# Fitting a nanobody to a PIN domain

A phenylalanine sits beside a proline and a histidine in a loop of our target, a PIN domain-containing protein from Cyanophyceae. What should a nanobody offer this loop and its surroundings?

Target: MKRLIDSCILIDHFNGITQATVYLKAHRDESYISVITKAEVLIGFDDDNSFEKAGELLSHFPLIDLDVNITDLVIQIRREQIKKKATKQPNKKVIQWKLPDAIQAAIALYYNLKLVTRNTQDFDLNQHPFIEIPYTI

Starting nanobody: QVQLQESGGGLVQAGGSLRLSCAASGSTISEFNMTWYRQAPGKQREWVATMWEDGDKFYASSVEGRFTLSRDNAKNTVYLQMNSLKPEDTAVYYCNLGDREDMYWGQGTQVTVSS

The predicted pose of the binder on its target:
């Protein structure tokens, strides 16, 4: 199974979290990043040397752009979530993804990838089987 | 030379059921993810359901609880069981098999749900 790596995994690696480094090394030949991941990771580096080193590491991942197919899928999923919220029972929590999360999920779904993330608050594994949680901290 | 052939479409009254099939040749379906899409005339293509190679399944909210994915590895075929059909389910249904680097599409099968 090919994987889409969410920003938090790469941020963990750059912050010295060993589990992230081990995970990325073990799966390097089967992992993609999106343009969302690239942007979110690299804007966090204000030192030019660290920025260039981080960019070099990310360049080893095949990069997935956004296109109309991904956009249409984001629209479909988000409209379904909004409709569920509008008709929910008062005590029932309904998932509402922030736009960057919705884009990552849509990329994973469209290209048949597992989305690798530690973000358990915005994803329900029972309803979103394409989500992989690689480790806990 | 992977080829996909959808079948099982037709005309059905609202509340009825149909089972769509996607038969693959030139590949082993359990090594790939499979997705059903549908498209009604004048509308954008809509995601319906995805089965991962490990057998996990994910459904669009509009069909969840009514549609069920299954597969038969011996026949190299994936199925979409569609129950409680509604007129808004009327579309051409396409199967897709593969991943980022190798994606294969069928020709589609028409489903028409009359009120």
């Amino acid at each position: 199974m090919k994987r889409l790596i969410d920003s938090c995994i790469l941020i963990d690696h750059f912050n010295g979290i060993t589990q992230a480094t081990v995970y990325l090394k073990a799966h390097r030949d089967e992992s993609y990043i999106s343009v969302i991941t690239k942007a979110e990771v690299l804007i966090g580096f204000d030192d030019d040397n660290s920025f260039e080193k981080a960019g070099e590491l990310l360049s080893h991942f095949p990069l997935i752009d956004l296109d109309v197919n991904i956009t249409d899928l984001v629209i479909q999923i988000r409209r379904e979530q909004i409709k569920k919220k509008a008709t929910k029972q008062p005590n029932k929590k309904v998932i509402q993804w922030k736009l960057p999360d919705a884009i990552q999920a849509a990329i994973a779904l469209y290209y048949n990838l597992k989305l690798v993330t530690r973000n358990t608050q915005d994803f329900d594994l029972n309803q979103h089987p394409f989500i992989e949680i690689p480790y806990t901290i | 030379q992977v080829q996909l052939q959808e079948s099982g479409g037709g005309l059905v009254q609202a509340g009825g059921s149909l089972r769509l099939s996607c038969a693959a040749s030139g590949s082993t379906i359990s090594e790939f993810n499979m997705t059903w899409y549908r498209q009604a005339p004048g509308k954008q293509r809509e995601w319906v359901a995805t089965m991962w190679e490990d057998g996990d399944k994910f459904y669009a909210s509009s069909v969840e609880g009514r549609f069920t994915l299954s597969r038969d590895n011996a026949k190299n075929t994936v199925y979409l069981q569609m129950n409680s059909l509604k007129p808004e389910d009327t579309a051409v249904y396409y199967c897709n098999l593969g991943d980022r680097e190798d994606m294969y599409w069928g020709q589609g099968t028409q489903v028409t749900v009359s009120s």

Every structure and binding effect here is computed, not measured. Numbering runs sequentially along each chain, without an antibody scheme. Replacements are always in the binder, and the residues they touch belong to the target. We begin with the starting nanobody as the running best, its framework W47 resting on target L73.

## F58Q and E101H

Problem: Neither F58 in CDR2 nor E101 in CDR3 makes steady contact. How do F58Q and E101H affect binding?

Solution: Predicted binding strength decreases. The candidate has no reliable pose, so contacts cannot say why.

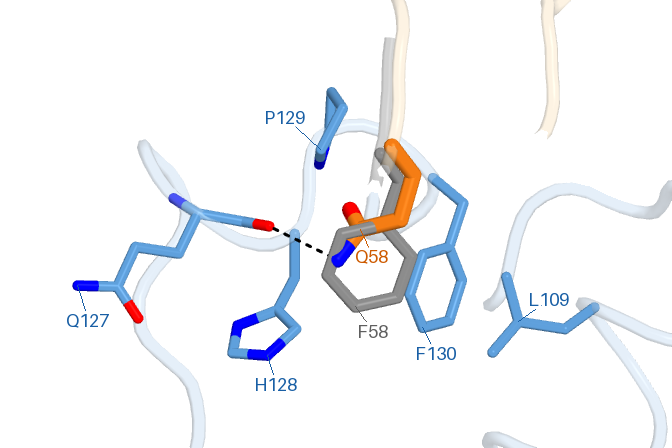
F58Q near target H128 and F130, with the old side chain gray, the new orange and target residues blue. Here and below, any dashes link polar atoms that lie close in one sampled model; the text goes by what most predictions agree on, which may be fewer bonds.

## T35V

Problem: T35 in CDR1 has no steady target partner. Is binding preserved with T35V?

Solution: No, it is predicted to fall, and the uncertain placement offers no explanation.

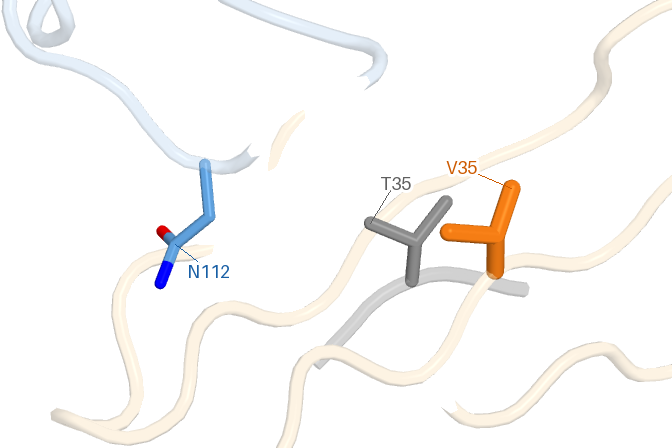
T35V near target N112.

## N33D and K57W

Problem: N33 in CDR1 and K57 in CDR2 lack lasting contacts. What happens with N33D and K57W?

Solution: Predicted binding goes down. Without a dependable pose, neither replacement can be blamed.

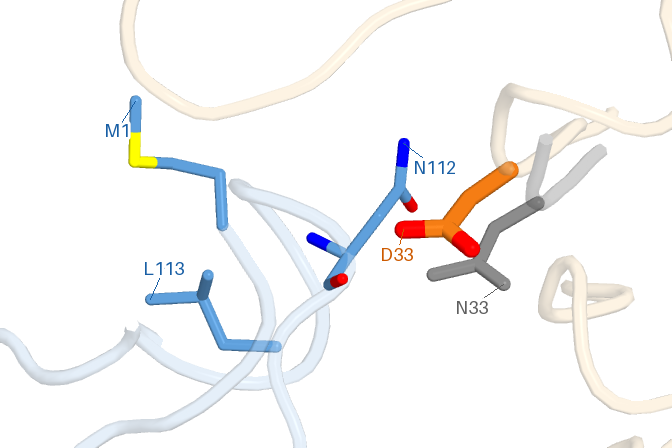
N33D near target M1, N112 and L113.

## N33R

Problem: True or false: N33R, at that same unengaged position, strengthens binding.

Solution: False; computed binding weakens, again with no trustworthy pose to interpret.

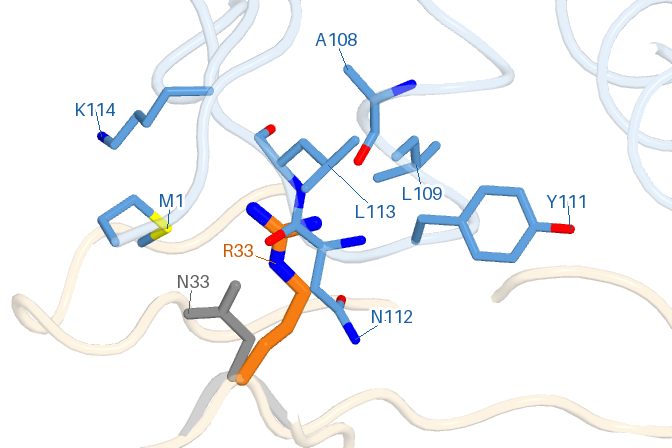
N33R overlaid on the earlier pose, near target L109 and N112.

## T50Y

Problem: T50 in CDR2 grazes target L109. What is the impact of T50Y?

Solution: Predicted binding decreases. The ring may be too bulky, but the pose is too uncertain to tell.

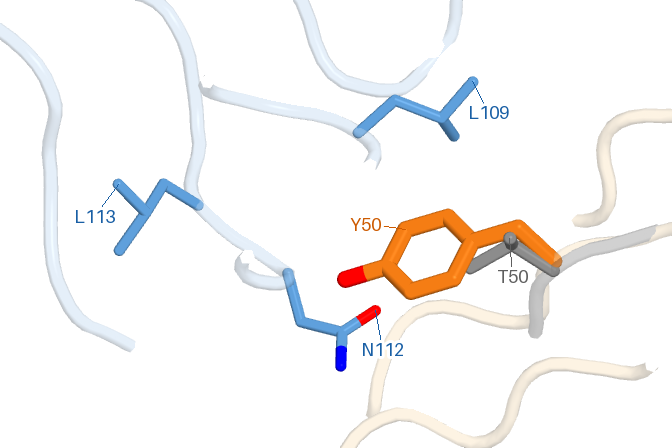
T50Y overlaid on the earlier pose, near target L109, N112 and L113.

## W52F

Problem: W52 in CDR2 also just brushes target L109. Does binding survive W52F?

Solution: It is predicted to improve, making this the running best. F52 packs against target P129 and F130, suggesting that the smaller ring fits this nonpolar patch better. Elsewhere, binder E46 meets Q76, R100 meets I64, and D99 forms a salt bridge with K2.

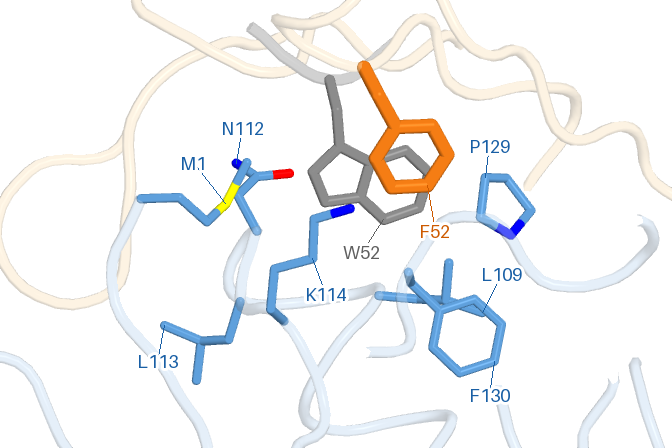
W52F among target L109, P129 and F130.

## E53L and D56S

Problem: In CDR2, E53 now rests on target M1, and D56 on P129. What happens with E53L and D56S?

Solution: Expected binding drops. Two negative charges disappear, but no convincing pose shows whether that matters.

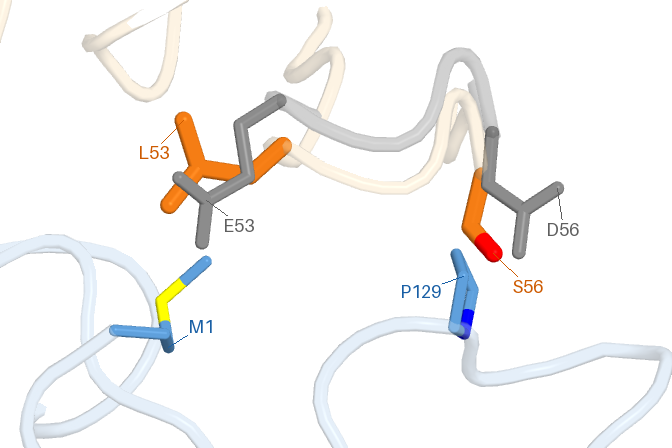
E53L and D56S overlaid on the earlier pose, near target M1 and P129.

## D56G and R100I

Problem: D56 touches target P129, while R100 in CDR3 lies against Y32, I64 and Y111. True or false: D56G with R100I strengthens binding.

Solution: True, predicted binding improves, and both carry forward. I100 keeps those three partners and adds a backbone-to-backbone hydrogen bond with Y111. G56 only skims P129, and binder E46 leaves Q76. Isoleucine plausibly suits its hydrophobic neighbours better than arginine, though neither replacement is tested alone.

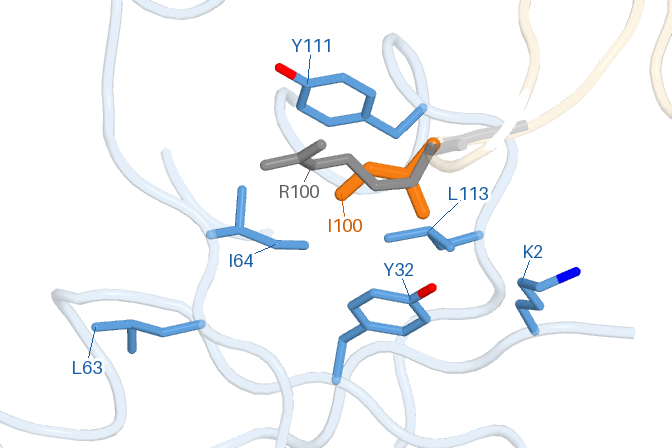
R100I among target Y32, I64 and Y111.

## N33L and F58Q

Problem: N33 now touches target N112, and F58 lies against L109, H128 and F130. Identify the impact of N33L with F58Q.

Solution: Predicted binding decreases sharply. L33 touches M1 and N112, and binder E46 regains Q76. Q58 hydrogen-bonds to the Q127 backbone and contacts H128, P129 and F130, but loses L109. A new hydrogen bond may not repay a lost aromatic ring, although N33L could contribute.

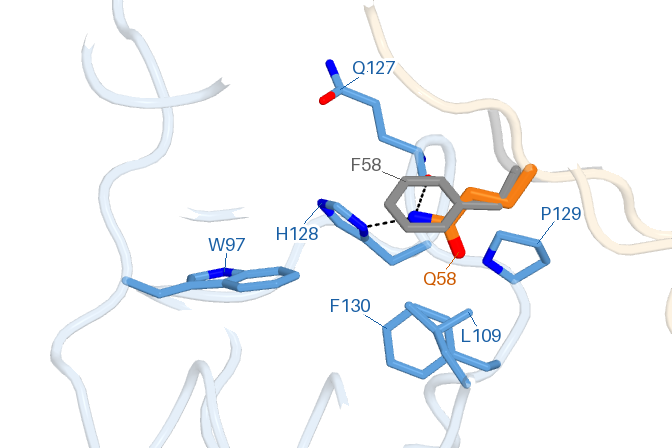
F58Q among target L109, Q127, H128 and F130.

## N33I and T35G

Problem: N33 rests on target N112, while T35 still lacks a steady partner. Is binding preserved with N33I and T35G?

Solution: Yes, it is essentially preserved in the prediction, and the running best stays. I33 touches M1 and N112, its backbone hydrogen-bonding to the latter, while G35 remains unengaged. Binder E101 gains packing with Y32, and M103 with N112. Extra contacts need not mean a better design.

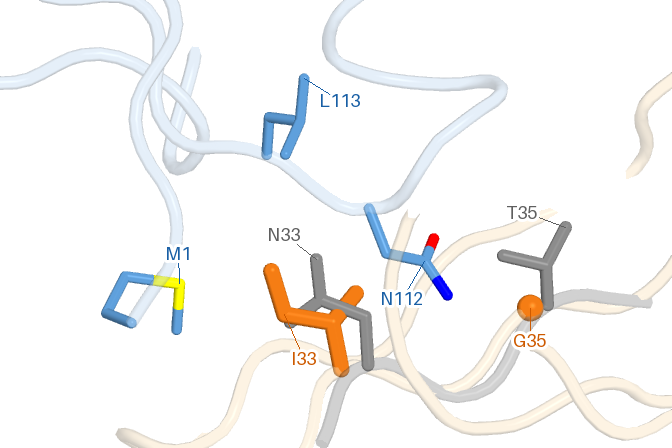
N33I and T35G near target M1, N112 and L113.

## E53M and E101G

Problem: E53 touches target M1, while E101 forms a salt bridge with K2 and a hydrogen bond with Y32. What happens with E53M and E101G?

Solution: Modelled binding goes down. M53 still touches M1, but G101 holds nothing steadily, so the lost polar contacts are the likelier cause.

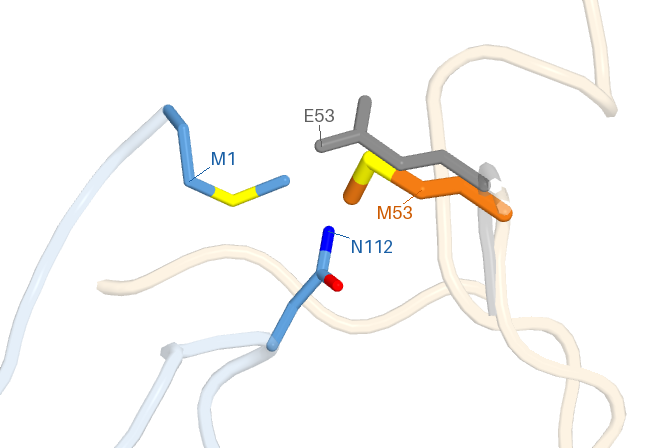
E53M near target M1 and N112.

## D54K and F58L

Problem: D54 in CDR2 forms a salt bridge with target K114, and F58 covers L109, H128 and F130. True or false: D54K with F58L strengthens binding.

Solution: False; predicted binding is far weaker, and no reliable pose emerges. Facing lysine with lysine and removing the ring could both hurt.

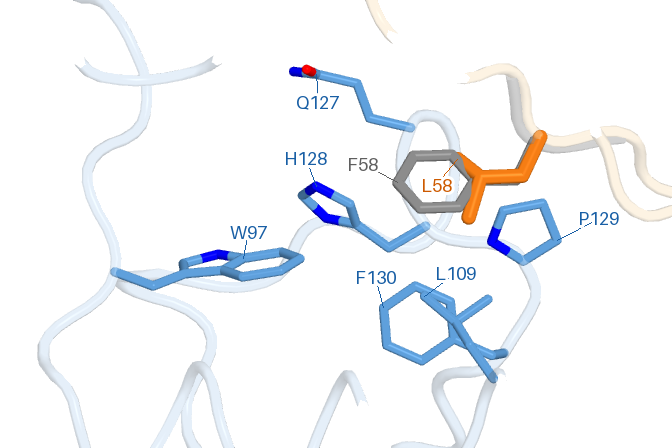
F58L overlaid on the earlier pose, near target L109, H128 and F130.

## F58Y and D99N

Problem: F58 has those same partners, and D99 in CDR3 forms a salt bridge with target K2. What is the impact of F58Y with D99N?

Solution: Predicted binding increases greatly, giving a new running best. Y58 keeps the ring's contacts and adds P129. N99 gives up the salt bridge and merely brushes Y111 and N112. Binder N33 now hydrogen-bonds to the backbones of L109 and Y110, and the binder's E31 backbone to N112. Binder E46 also escapes the like charge of target E80. The whole interface may be better seated, but we cannot apportion the credit.

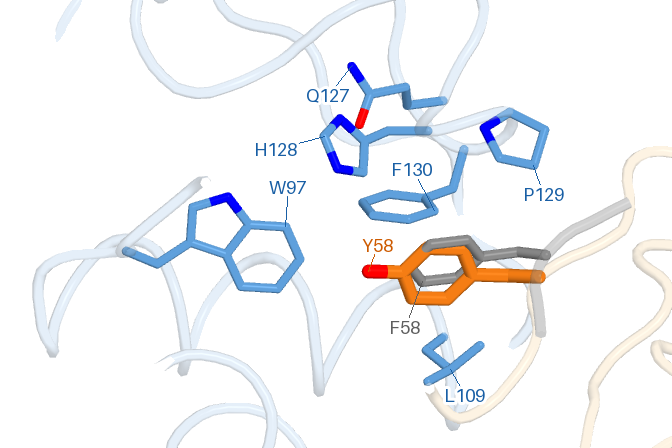
F58Y among target L109, H128, P129 and F130.

## D54N and G56E

Problem: D54 touches target M1 and pairs with K114, while G56 skims P129. Is binding preserved with D54N and G56E?

Solution: No, computed binding is reduced. N54 scarcely reaches K114, E56 rests on P129, and binder E46 again approaches E80. Together with the D54K candidate, this suggests that the salt bridge matters.

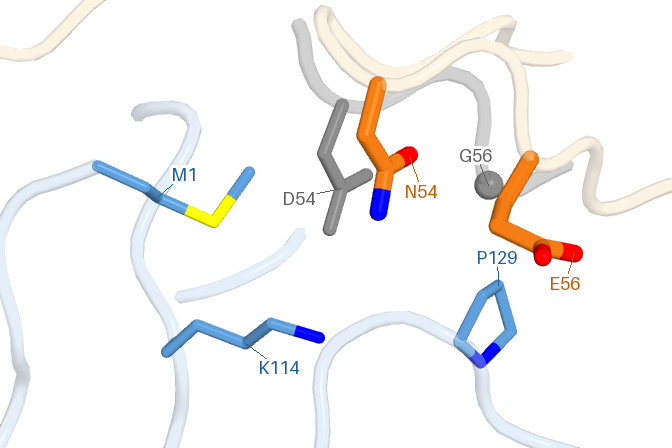
D54N and G56E near target M1, K114 and P129.

## E101Q and M103Y

Problem: In CDR3, E101 pairs with target K2, and M103 lies against Y110 and Y111. What happens with E101Q and M103Y?

Solution: Predicted binding falls steeply. Q101 has no steady contact, and Y103 keeps only Y110. The hydrogen bonds from binder E31 to N112 and binder N33 to Y110 vanish, F52 leaves N112, and E46 nears E80. Losing the remaining salt bridge to K2, adding a bulky ring, or both may unseat the interface.

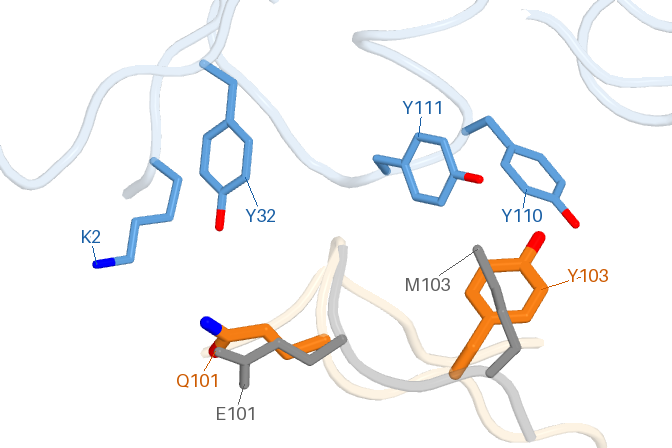
E101Q and M103Y near target K2, Y32, Y110 and Y111.

## What does this target want?

The overall best design carries W52F, D56G, F58Y, D99N and R100I. It is predicted to bind far better than the start, with a confidently modelled interface.

Final nanobody: QVQLQESGGGLVQAGGSLRLSCAASGSTISEFNMTWYRQAPGKQREWVATMFEDGGKYYASSVEGRFTLSRDNAKNTVYLQMNSLKPEDTAVYYCNLGNIEDMYWGQGTQVTVSS

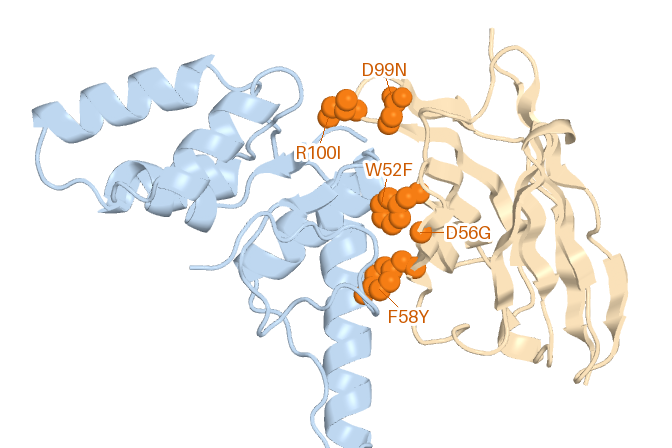
The final complex, with the target pale blue, the binder pale orange and side chains that differ from the start as orange spheres.

The predictions favor aromatic rings against target L109, P129 and F130: phenylalanine rather than tryptophan at binder position 52, and tyrosine at 58. They also favor hydrophobic I100 against target Y32, I64 and Y111, with binder M103 kept beside Y110 and Y111. Binder W47, never varied, covers target L73, Q76, I77 and L109.

Around this packing, the favored design keeps acids at binder positions 54 and 101, facing target K114 and K2. Binder N33 hydrogen-bonds to the target backbone, and binder E31 and E53 to N112.

The predictions discourage removing those two acids, losing the ring at 58, placing tyrosine at 50 in the starting design, and perhaps bringing binder E46 near target E80. Of the retained replacements, only W52F is tested alone, so the other preferences remain inferences from pairs.